# Mutating an antibody Fv against a molybdopterin synthase subunit

The target was the bacterial molybdopterin synthase sulfur carrier subunit.

Target sequence: MVEAKVQFFGPVRGIVRKKEQIVVLDDGATLRGLLEELGRSNGPEFQCYIVVEGATLNPALLVALNGQSVDRIQNLDTPLPHGSVVDVMLAVPIKGG

Starting Fv, numbered sequentially along each chain: VH: QVQLVETGGGLVQPGGSLRLSCEASEITSGLILNTWVRQAPGKGLEWVSLIQNFGLTLLSDSLKGRFTVSRDNSKNTMNLEMNSLRAGDTAVYYCARGEFSGGRLSVVWGQGTTVTVSS VL: AIQLTQSPSSLSASVGDRVTITCQATHDVLGDLNWYQQKPGKAPKLLIYDASKLQTGVPSRFSGSGFGTTFTFTISSLQPEDIATYFCHQDYQLPWIFGPGTKVEIK

Predicted starting complex, target first:
């Protein structure tokens, strides 16, 4: 089993209603698998940001794995070491600002 | 600790243009938000723009059409191009970088560059 | 956009005094409220993020609390080097808004 700690920061907290989440996955799980599980567990508003067009995340969704930013196109199949820390952030323009 | 240095400020006539640059001393690999924030004399801070990793850029709605922001990753710089300047754009312009890692926020500010728009 | 107000707008206190500043938001920002210190002619410096977390290297006399719309910043024992303007900042949603500031002086 692979355990990962997900940290939410910025406006995404208003969508997921939490600052952090522990996720347990099968051995060999990837960052893609983690993100898909976050989409399933955090409801449809958040899941819309997880929808992967080909290998591409929504550009407003930023992800780091163990302190390193993840390329939206090419790093989703990175295997997750047990005890990984995954940072998730969303920044979207708000009209009327 | 990364250091940020702003350049390009100066005195300009209304309607003129300036280009500000922010150079970072190090490349970092975490989740990074780069921003421009301005402070008019004797006033508070006003958010101007945001540049995220991997190319997303956003400007304050009131400045769209006059300002543009861009990033040159090969030079580790962020640029603010200001056109059609007005007296109300007179301010110290700061760049700032927020880095998010493991639930922690770290923020670094430059020392600012002064833009004066004088008729 | 979310508006922030601060009270008081200024204060004078003696070295060693406890100082409290309040920030009020017009909309729920959850815990996404930060506190900055700014000295004249200098860039702002982050002291508190996520309402209550100290930035690395910030003395423990600084603290913050709050959730939702009402937030409090405290200096437990004012020092001479704490003369500055302090302001809150919400980073919950764009546009990010800074509070108007509270000037802190020594009597």
């Amino acid at each position: 089993m692979v355990e990962a700690k997900v940290q939410f920061f910025g406006p995404v907290r208003g969508i997921v209603r939490k600052k952090e989440q522990i996720v347990v996955l099968d051995d060999g799980a990837t960052l893609r698998g983690l993100l898909e599980e976050l989409g399933r567990s955090n409801g449809p508003e958040f899941q819309c940001y997880i929808v992967v067009e080909g290998a591409t995340l929504n550009p407003a969704l930023l992800v780091a794995l163990n302190g390193q930013s993840v390329d939206r196109i090419q790093n989703l199949d990175t295997p997750l070491p047990h005890g990984s820390v995954v940072d998730v952030m969303l920044a979207v323009p708000i009209k009327g600002g | 600790q990364v250091q940020l240095v702003e350049t390009g400020g100066g005195l300009v006539q209304p309607g003129g243009s300036l280009r500000l640059s922010c150079e970072a001393s190090e490349i970092t690999s975490g989740l990074i938000l780069n921003t421009w924030v301005r402070q008019a004399p004797g006033k508070g801070l006003e958010w101007v723009s945001l540049i995220q990793n991997f190319g997303l850029t956003l400007l304050s709605d009131s400045l769209k059409g006059r300002f543009t922001v861009s990033r040159d990753n090969s030079k580790n710089t962020m640029n603010l191009e200001m056109n059609s300047l007005r007296a109300g754009d007179t301010a110290v312009y700061y760049c700032a970088r927020g880095e998010f890692s493991g639930g922690r926020l770290s923020v670094v500010w430059g020392q600012g560059t002064t833009v004066t728009v004088s008729s | 956009a979310i508006q922030l107000t601060q009270s008081p707008s200024s204060l004078s206190a003696s070295v060693g005094d406890r100082v409290t500043i309040t920030c009020q938001a017009t909309h729920d920002v959850l815990g996404d409220l930060n506190w900055y210190q700014q000295k004249p002619g200098k860039a702002p410096k982050l002291l508190i993020y996520d309402a209550s977390k100290l930035q690395t290297g910030v003395p423990s006399r600084f603290s913050g609390s709050g959730f939702g719309t009402t937030f409090t910043f405290t200096i437990s024992s004012l020092q001479p080097e704490d003369i500055a303007t302090y302001f809150c900042h919400q980073d919950y949603q764009l546009p990010w808004i800074f509070g108007p500031g509270t000037k802190v002086e020594i009597k």

Every structure here was computed, and each verdict on binding is a prediction from the modelled interface, not a measurement.

## Candidate 1: VL G31D

VL G31D ranked about level with the starting design, which remained the incumbent. The CDR-L1 glycine had no steady target contact, whereas the aspartate packed against target K19 and formed a salt bridge with it. Exposed charge pairs often gain little over contact with water, which may explain the tie.

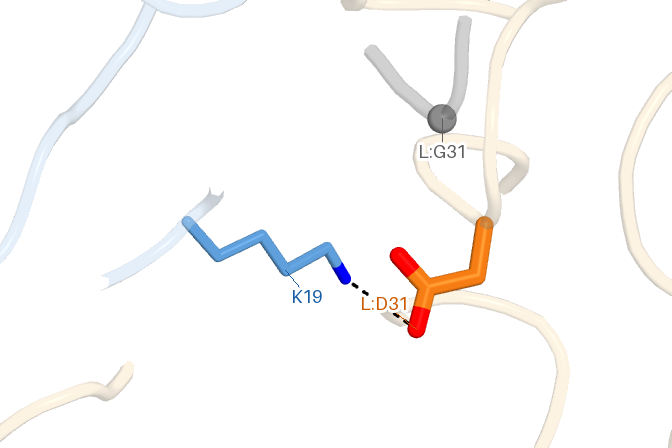
VL G31D beside target K19, with the old residue in gray, the new one in orange and the target in blue. The close-ups each come from a single predicted structure, whose polar contacts are dashed; some don't hold up in repeat predictions, and the text doesn't count them.

## Candidate 2: VH F54N and VL Q93L

VH F54N with VL Q93L was predicted to boost binding, and this candidate became the incumbent. In CDR-H2, the phenylalanine had rested on target V70 and D71. The asparagine instead hydrogen-bonded to the backbone of target P59 and packed on L62. VL position 93 only grazed target P11 and I94, before and after. The new hydrogen bond is a plausible source of the gain, but neither mutation was tested alone.

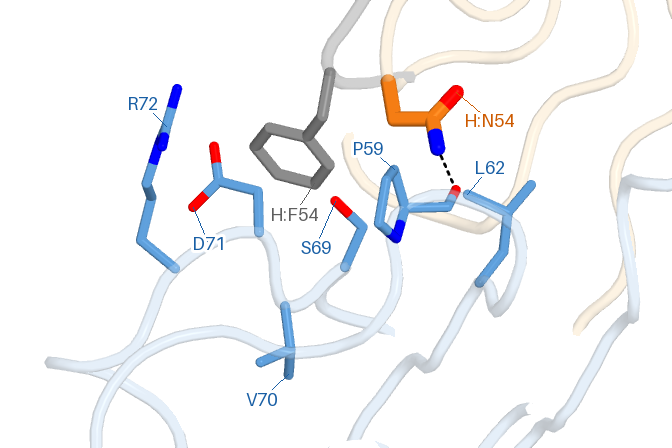
VH F54N with target P59, L62, S69, V70, D71 and R72.

## Candidate 3: VH L31I, Q52T, S101R and G102D

Computed binding went up with VH L31I, Q52T, S101R and G102D, and all were carried forward. In CDR-H1, VH I31 kept the leucine's largely hydrophobic seat on target L62, V63, A64, D87 and M89. VH T52 still touched target L62 but gave up the glutamine's packing and hydrogen bond at A91.

In CDR-H3, VH R101 packed on target G67 and hydrogen-bonded to its backbone, where serine had made only glancing contacts. VH D102 preserved a backbone hydrogen bond to target D87, although it brought like charges together. The credit belongs to the set as a whole.

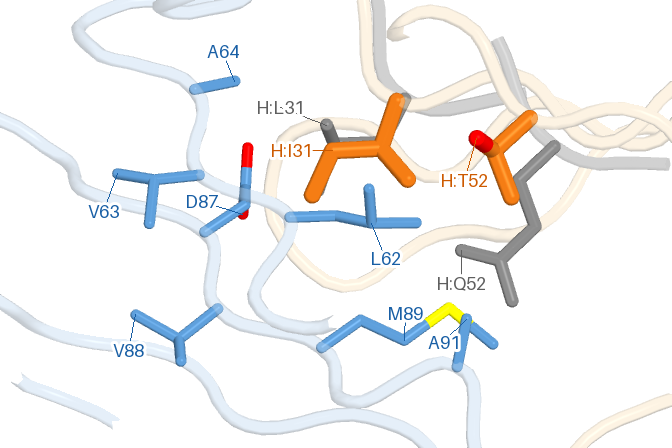
VH L31I and Q52T with target L62, V63, A64, D87, V88, M89 and A91.

## Candidate 4: VH N53E

VH N53E was superior by the score and became the incumbent. The asparagine had hydrogen-bonded to target D71, while the longer, negatively charged glutamate formed a salt bridge with target R72. Elsewhere, VH D102 moved clear of the target D87 charge, paired with K5 and packed on V85, and VH S29 settled against target G67. This mutation acted alone, though its benefit may have come from those adjustments as well as its own salt bridge.

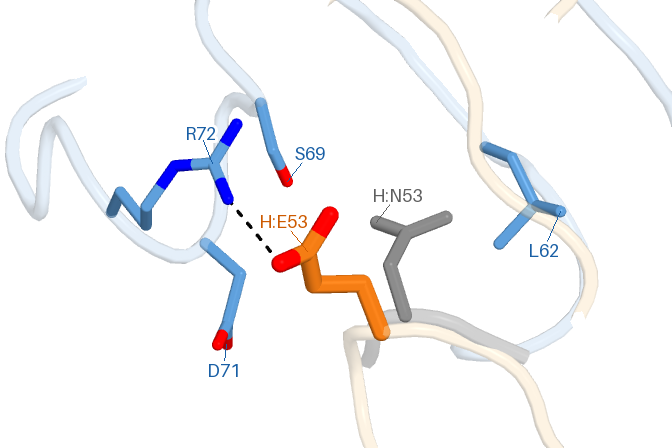
VH N53E with target L62, S69, D71 and R72.

## Candidate 5: VH T52I and E53D

VH T52I with E53D ranked far worse than the incumbent and was dropped. The isoleucine packed on target L62, as threonine had. The aspartate kept the negative charge but traded the target R72 salt bridge for a hydrogen bond to S69, suggesting that reach mattered too. VH I31 also lost contact with target D87 and V88.

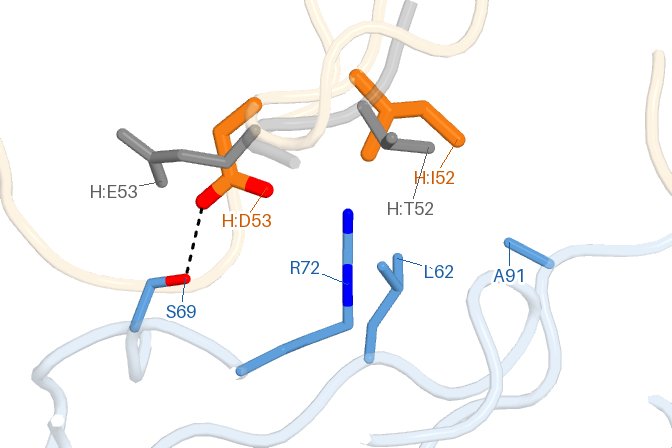
VH E53D and T52I with target L62, S69, R72 and A91.

## Candidate 6: VH I31Y and VL L93D

By the model, VH I31Y with VL L93D was far less likely to bind, so the incumbent stayed. The tyrosine left the isoleucine's seat on target L62, V63, D87, V88 and M89 and merely brushed S69. The pose shifted, separating VH L33 from target M89 and VH E53 from target R72. VL position 93 packed on target P11 with either side chain. The ring was probably too bulky, although a charge beside that proline may also have hurt.

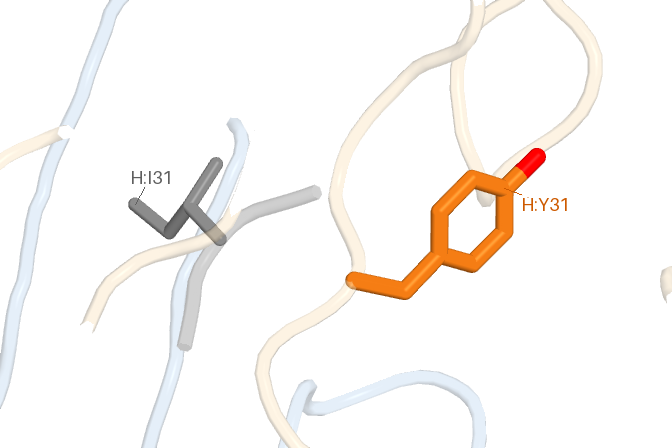
VH I31Y, with the old binder laid onto the new pose.

## Candidate 7: VH L58Q and S106T

VH L58Q with S106T ranked better and took over as the incumbent. Neither original residue had a steady target contact. Afterwards, VH Q58 in CDR-H2 just grazed target I94, and VH T106 in CDR-H3 still had no steady partner. The contacts do not explain this gain.

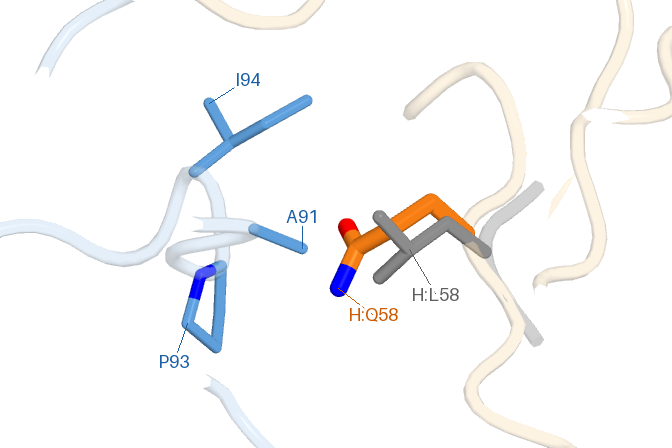
VH L58Q with target A91, P93 and I94.

## Candidate 8: VH T28S and VL W96F

Computed binding went down with VH T28S and VL W96F, and neither was kept. Both positions acquired contacts they had lacked: VH S28 made a backbone hydrogen bond to target R72, and VL F96 packed on target M89. However, VH D102 lost its hold on target K5 and V85, which may have outweighed those additions.

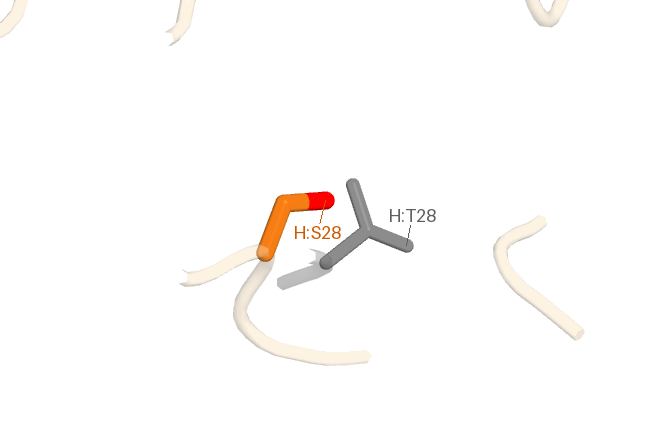
A close-up of VH T28S.

## Candidate 9: VL G31D and D91T

VL G31D with D91T left predicted binding essentially unchanged, and the incumbent held. VL D31 again formed a salt bridge with target K19, but VL K53 now lay near that same positive charge, possibly offsetting it. VL position 91, in CDR-L3, only skimmed target G10 with either side chain.

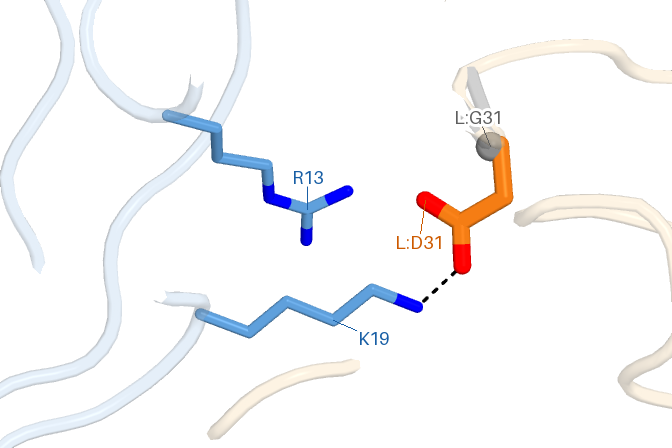
VL G31D with target R13 and K19.

## Candidate 10: VH S29L and N54D, VL Y92F and L94I

The combination of VH S29L and N54D with VL Y92F and L94I was far inferior by the score and was discarded. VH D54 lost the asparagine's hydrogen bond to the target P59 backbone and sat near the like-charged D71, a plausible liability. VH position 29 moved from target G67 to S69 and R72, and VH D102 lost target K5 and V85. The VL changes looked milder: F92 retained target G10 and P11, and position 94 went from grazing target I94 to packing on P93.

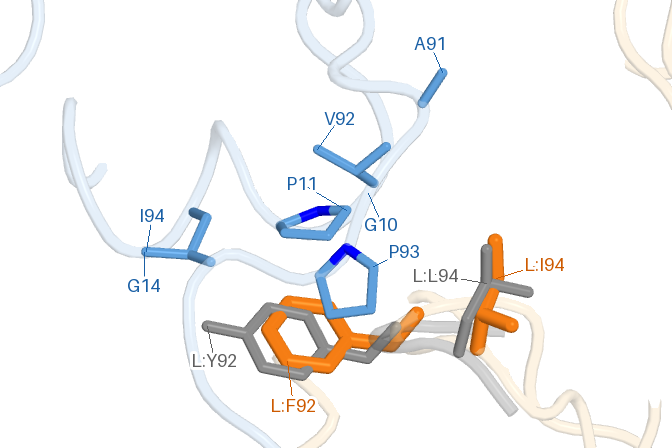
VL Y92F and L94I with target G10, P11, G14, A91, V92, P93 and I94.

## Candidate 11: VH E53Q, Q58V, F100S and R101L

VH E53Q, Q58V, F100S and R101L together were predicted to diminish binding greatly and were not retained. Neutral VH Q53 lay against target L62, without the R72 salt bridge. VH S100 still touched target F9 but, lacking the ring, no longer covered M89. VH L101 scarcely reached target G67, where arginine had packed. VH V58 gained packing on target P93, evidently too little to compensate.

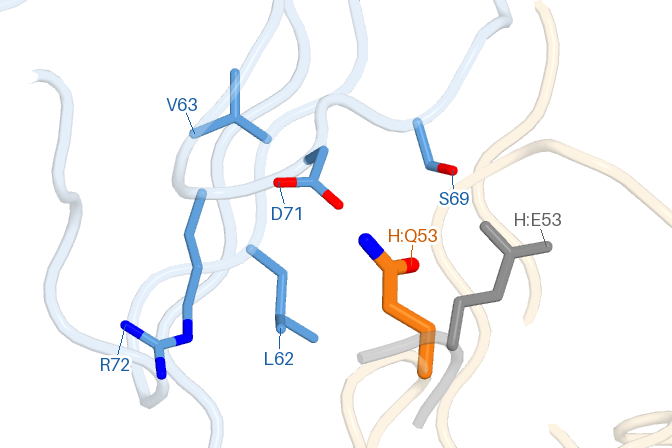
VH E53Q with target L62, V63, S69, D71 and R72.

## Candidate 12: VL S52D and W96F

VL S52D with W96F ranked far below the incumbent and was set aside. VL position 52, in CDR-L2, had no steady target contact in either form. As in candidate 8, VL F96 reached target M89 while VH D102 lost its salt bridge to target K5. The tryptophan may have supported the neighbouring loops, but its replacement was never tested alone.

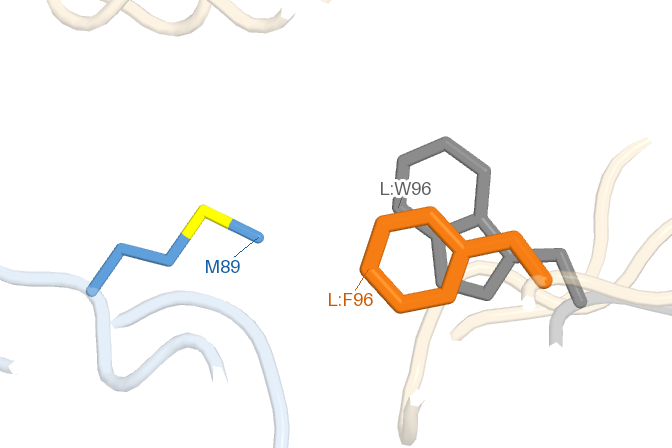
VL W96F with target M89.

## Candidate 13: VH G30T and R104V, VL D91S and L94A

With VH G30T and R104V plus VL D91S and L94A, computed binding fell sharply, leaving the incumbent in place. VH G30 had made a backbone-to-backbone hydrogen bond with target G67. Threonine lost it, and neighbouring VH I31 slipped off target D87 and V88, so the loop may have depended on glycine's flexibility. VH V104 and VL A94 gave up faint contacts with target F9 and I94, respectively, while VL S91 still grazed target G10.

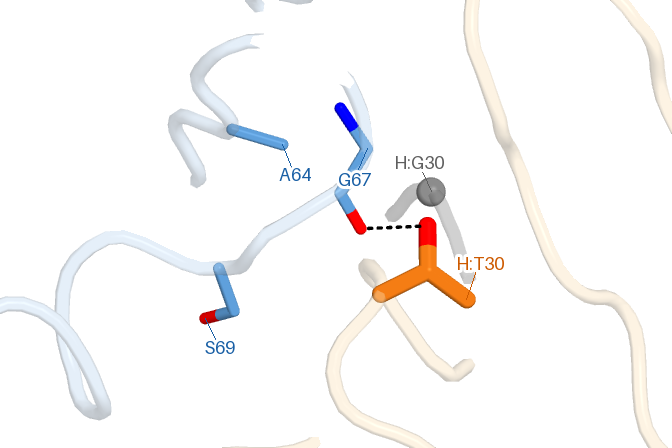
VH G30T with target A64, G67 and S69.

## Candidate 14: VL D91T

On its own, VL D91T was inferior by the score and was not adopted. The aspartate had lightly touched target G10, and the threonine lightly touched G10 and P11. Some packing even appeared elsewhere, so the contacts do not account for the decline. The same mutation had shown no net cost alongside VL G31D in candidate 9.

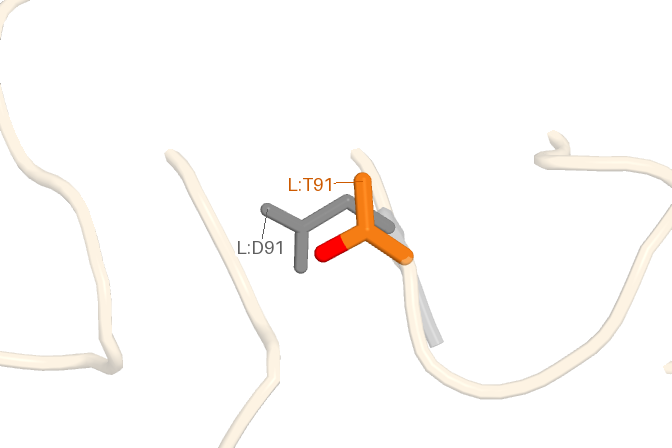
A close-up of VL D91T.

## Candidate 15: VH E53Q and VL L94S

VH E53Q with VL L94S was much less likely to bind, by the model, and the incumbent stood. VL S94 packed on target P93, where leucine had only brushed target I94. The glutamine again exchanged the target R72 salt bridge for contact with L62, and VH D102 lost target K5. Read with candidate 5, this suggests that VH position 53 needed both charge and length, although every replacement of the glutamate came with other mutations.

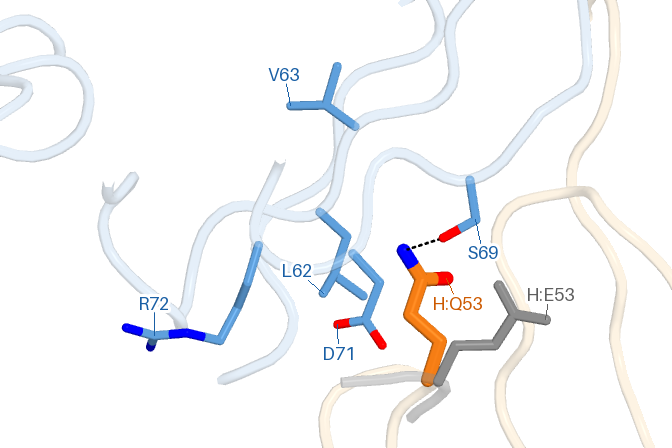
VH E53Q with target L62, V63, S69, D71 and R72.

## Candidate 16: VH I31W and VL D50E

VH I31W with VL D50E ranked far worse and was rejected. Like the earlier tyrosine, the tryptophan left the hydrophobic seat, only grazing target S69 and R72, and the pose shifted. In CDR-L2, VL D50 had formed salt bridges with target R13 and K19, whereas the glutamate had no steady contact. That loss could reflect either the longer side chain or the displaced pose.

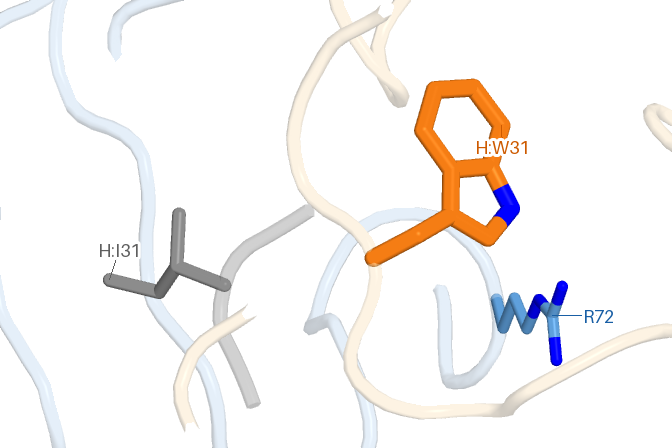
VH I31W with target R72, the old binder laid onto the new pose.

## The best design

Candidate 7 was the best overall, ranking far better than the start with a confidently predicted interface. It carried VH L31I, Q52T, N53E, F54N, L58Q, S101R, G102D and S106T, plus VL Q93L.

Final sequence: VH: QVQLVETGGGLVQPGGSLRLSCEASEITSGIILNTWVRQAPGKGLEWVSLITENGLTQLSDSLKGRFTVSRDNSKNTMNLEMNSLRAGDTAVYYCARGEFRDGRLTVVWGQGTTVTVSS VL: AIQLTQSPSSLSASVGDRVTITCQATHDVLGDLNWYQQKPGKAPKLLIYDASKLQTGVPSRFSGSGFGTTFTFTISSLQPEDIATYFCHQDYLLPWIFGPGTKVEIK

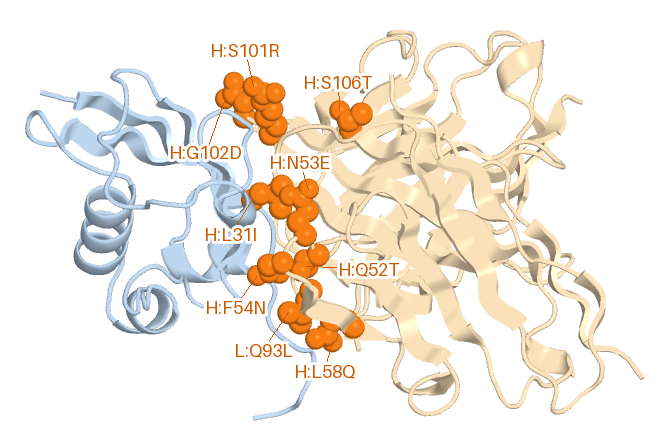
The final complex, with the target in pale blue, the binder in pale orange and side chains that differ from the start as orange spheres.

## What this target wants from a binder

The predictions favor a hydrophobic core on the target's strands. An aliphatic side chain at VH 31 covers target L62, V63, V88 and M89, supported by VH L33 on M89, VH T52 on L62 and an aromatic VH F100 across F9 and M89. VL Y92 and L93 add packing around target P11.

Around that core, they favor acids that reach the target's basic residues: VH E53 for R72, VH D102 for K5, VL D32 for R13, and VL D50 for R13 and K19. Glycine at VH 30 and asparagine at VH 54 suit the target backbone at G67 and P59, respectively.

They argue against large rings at VH 31, a shorter or neutral replacement for VH E53, an acid at VH 54 near target D71, and replacing VL W96, though these warnings all come from combined mutations. Extra peripheral contacts offered no reliable predicted gain, especially when established ones were lost.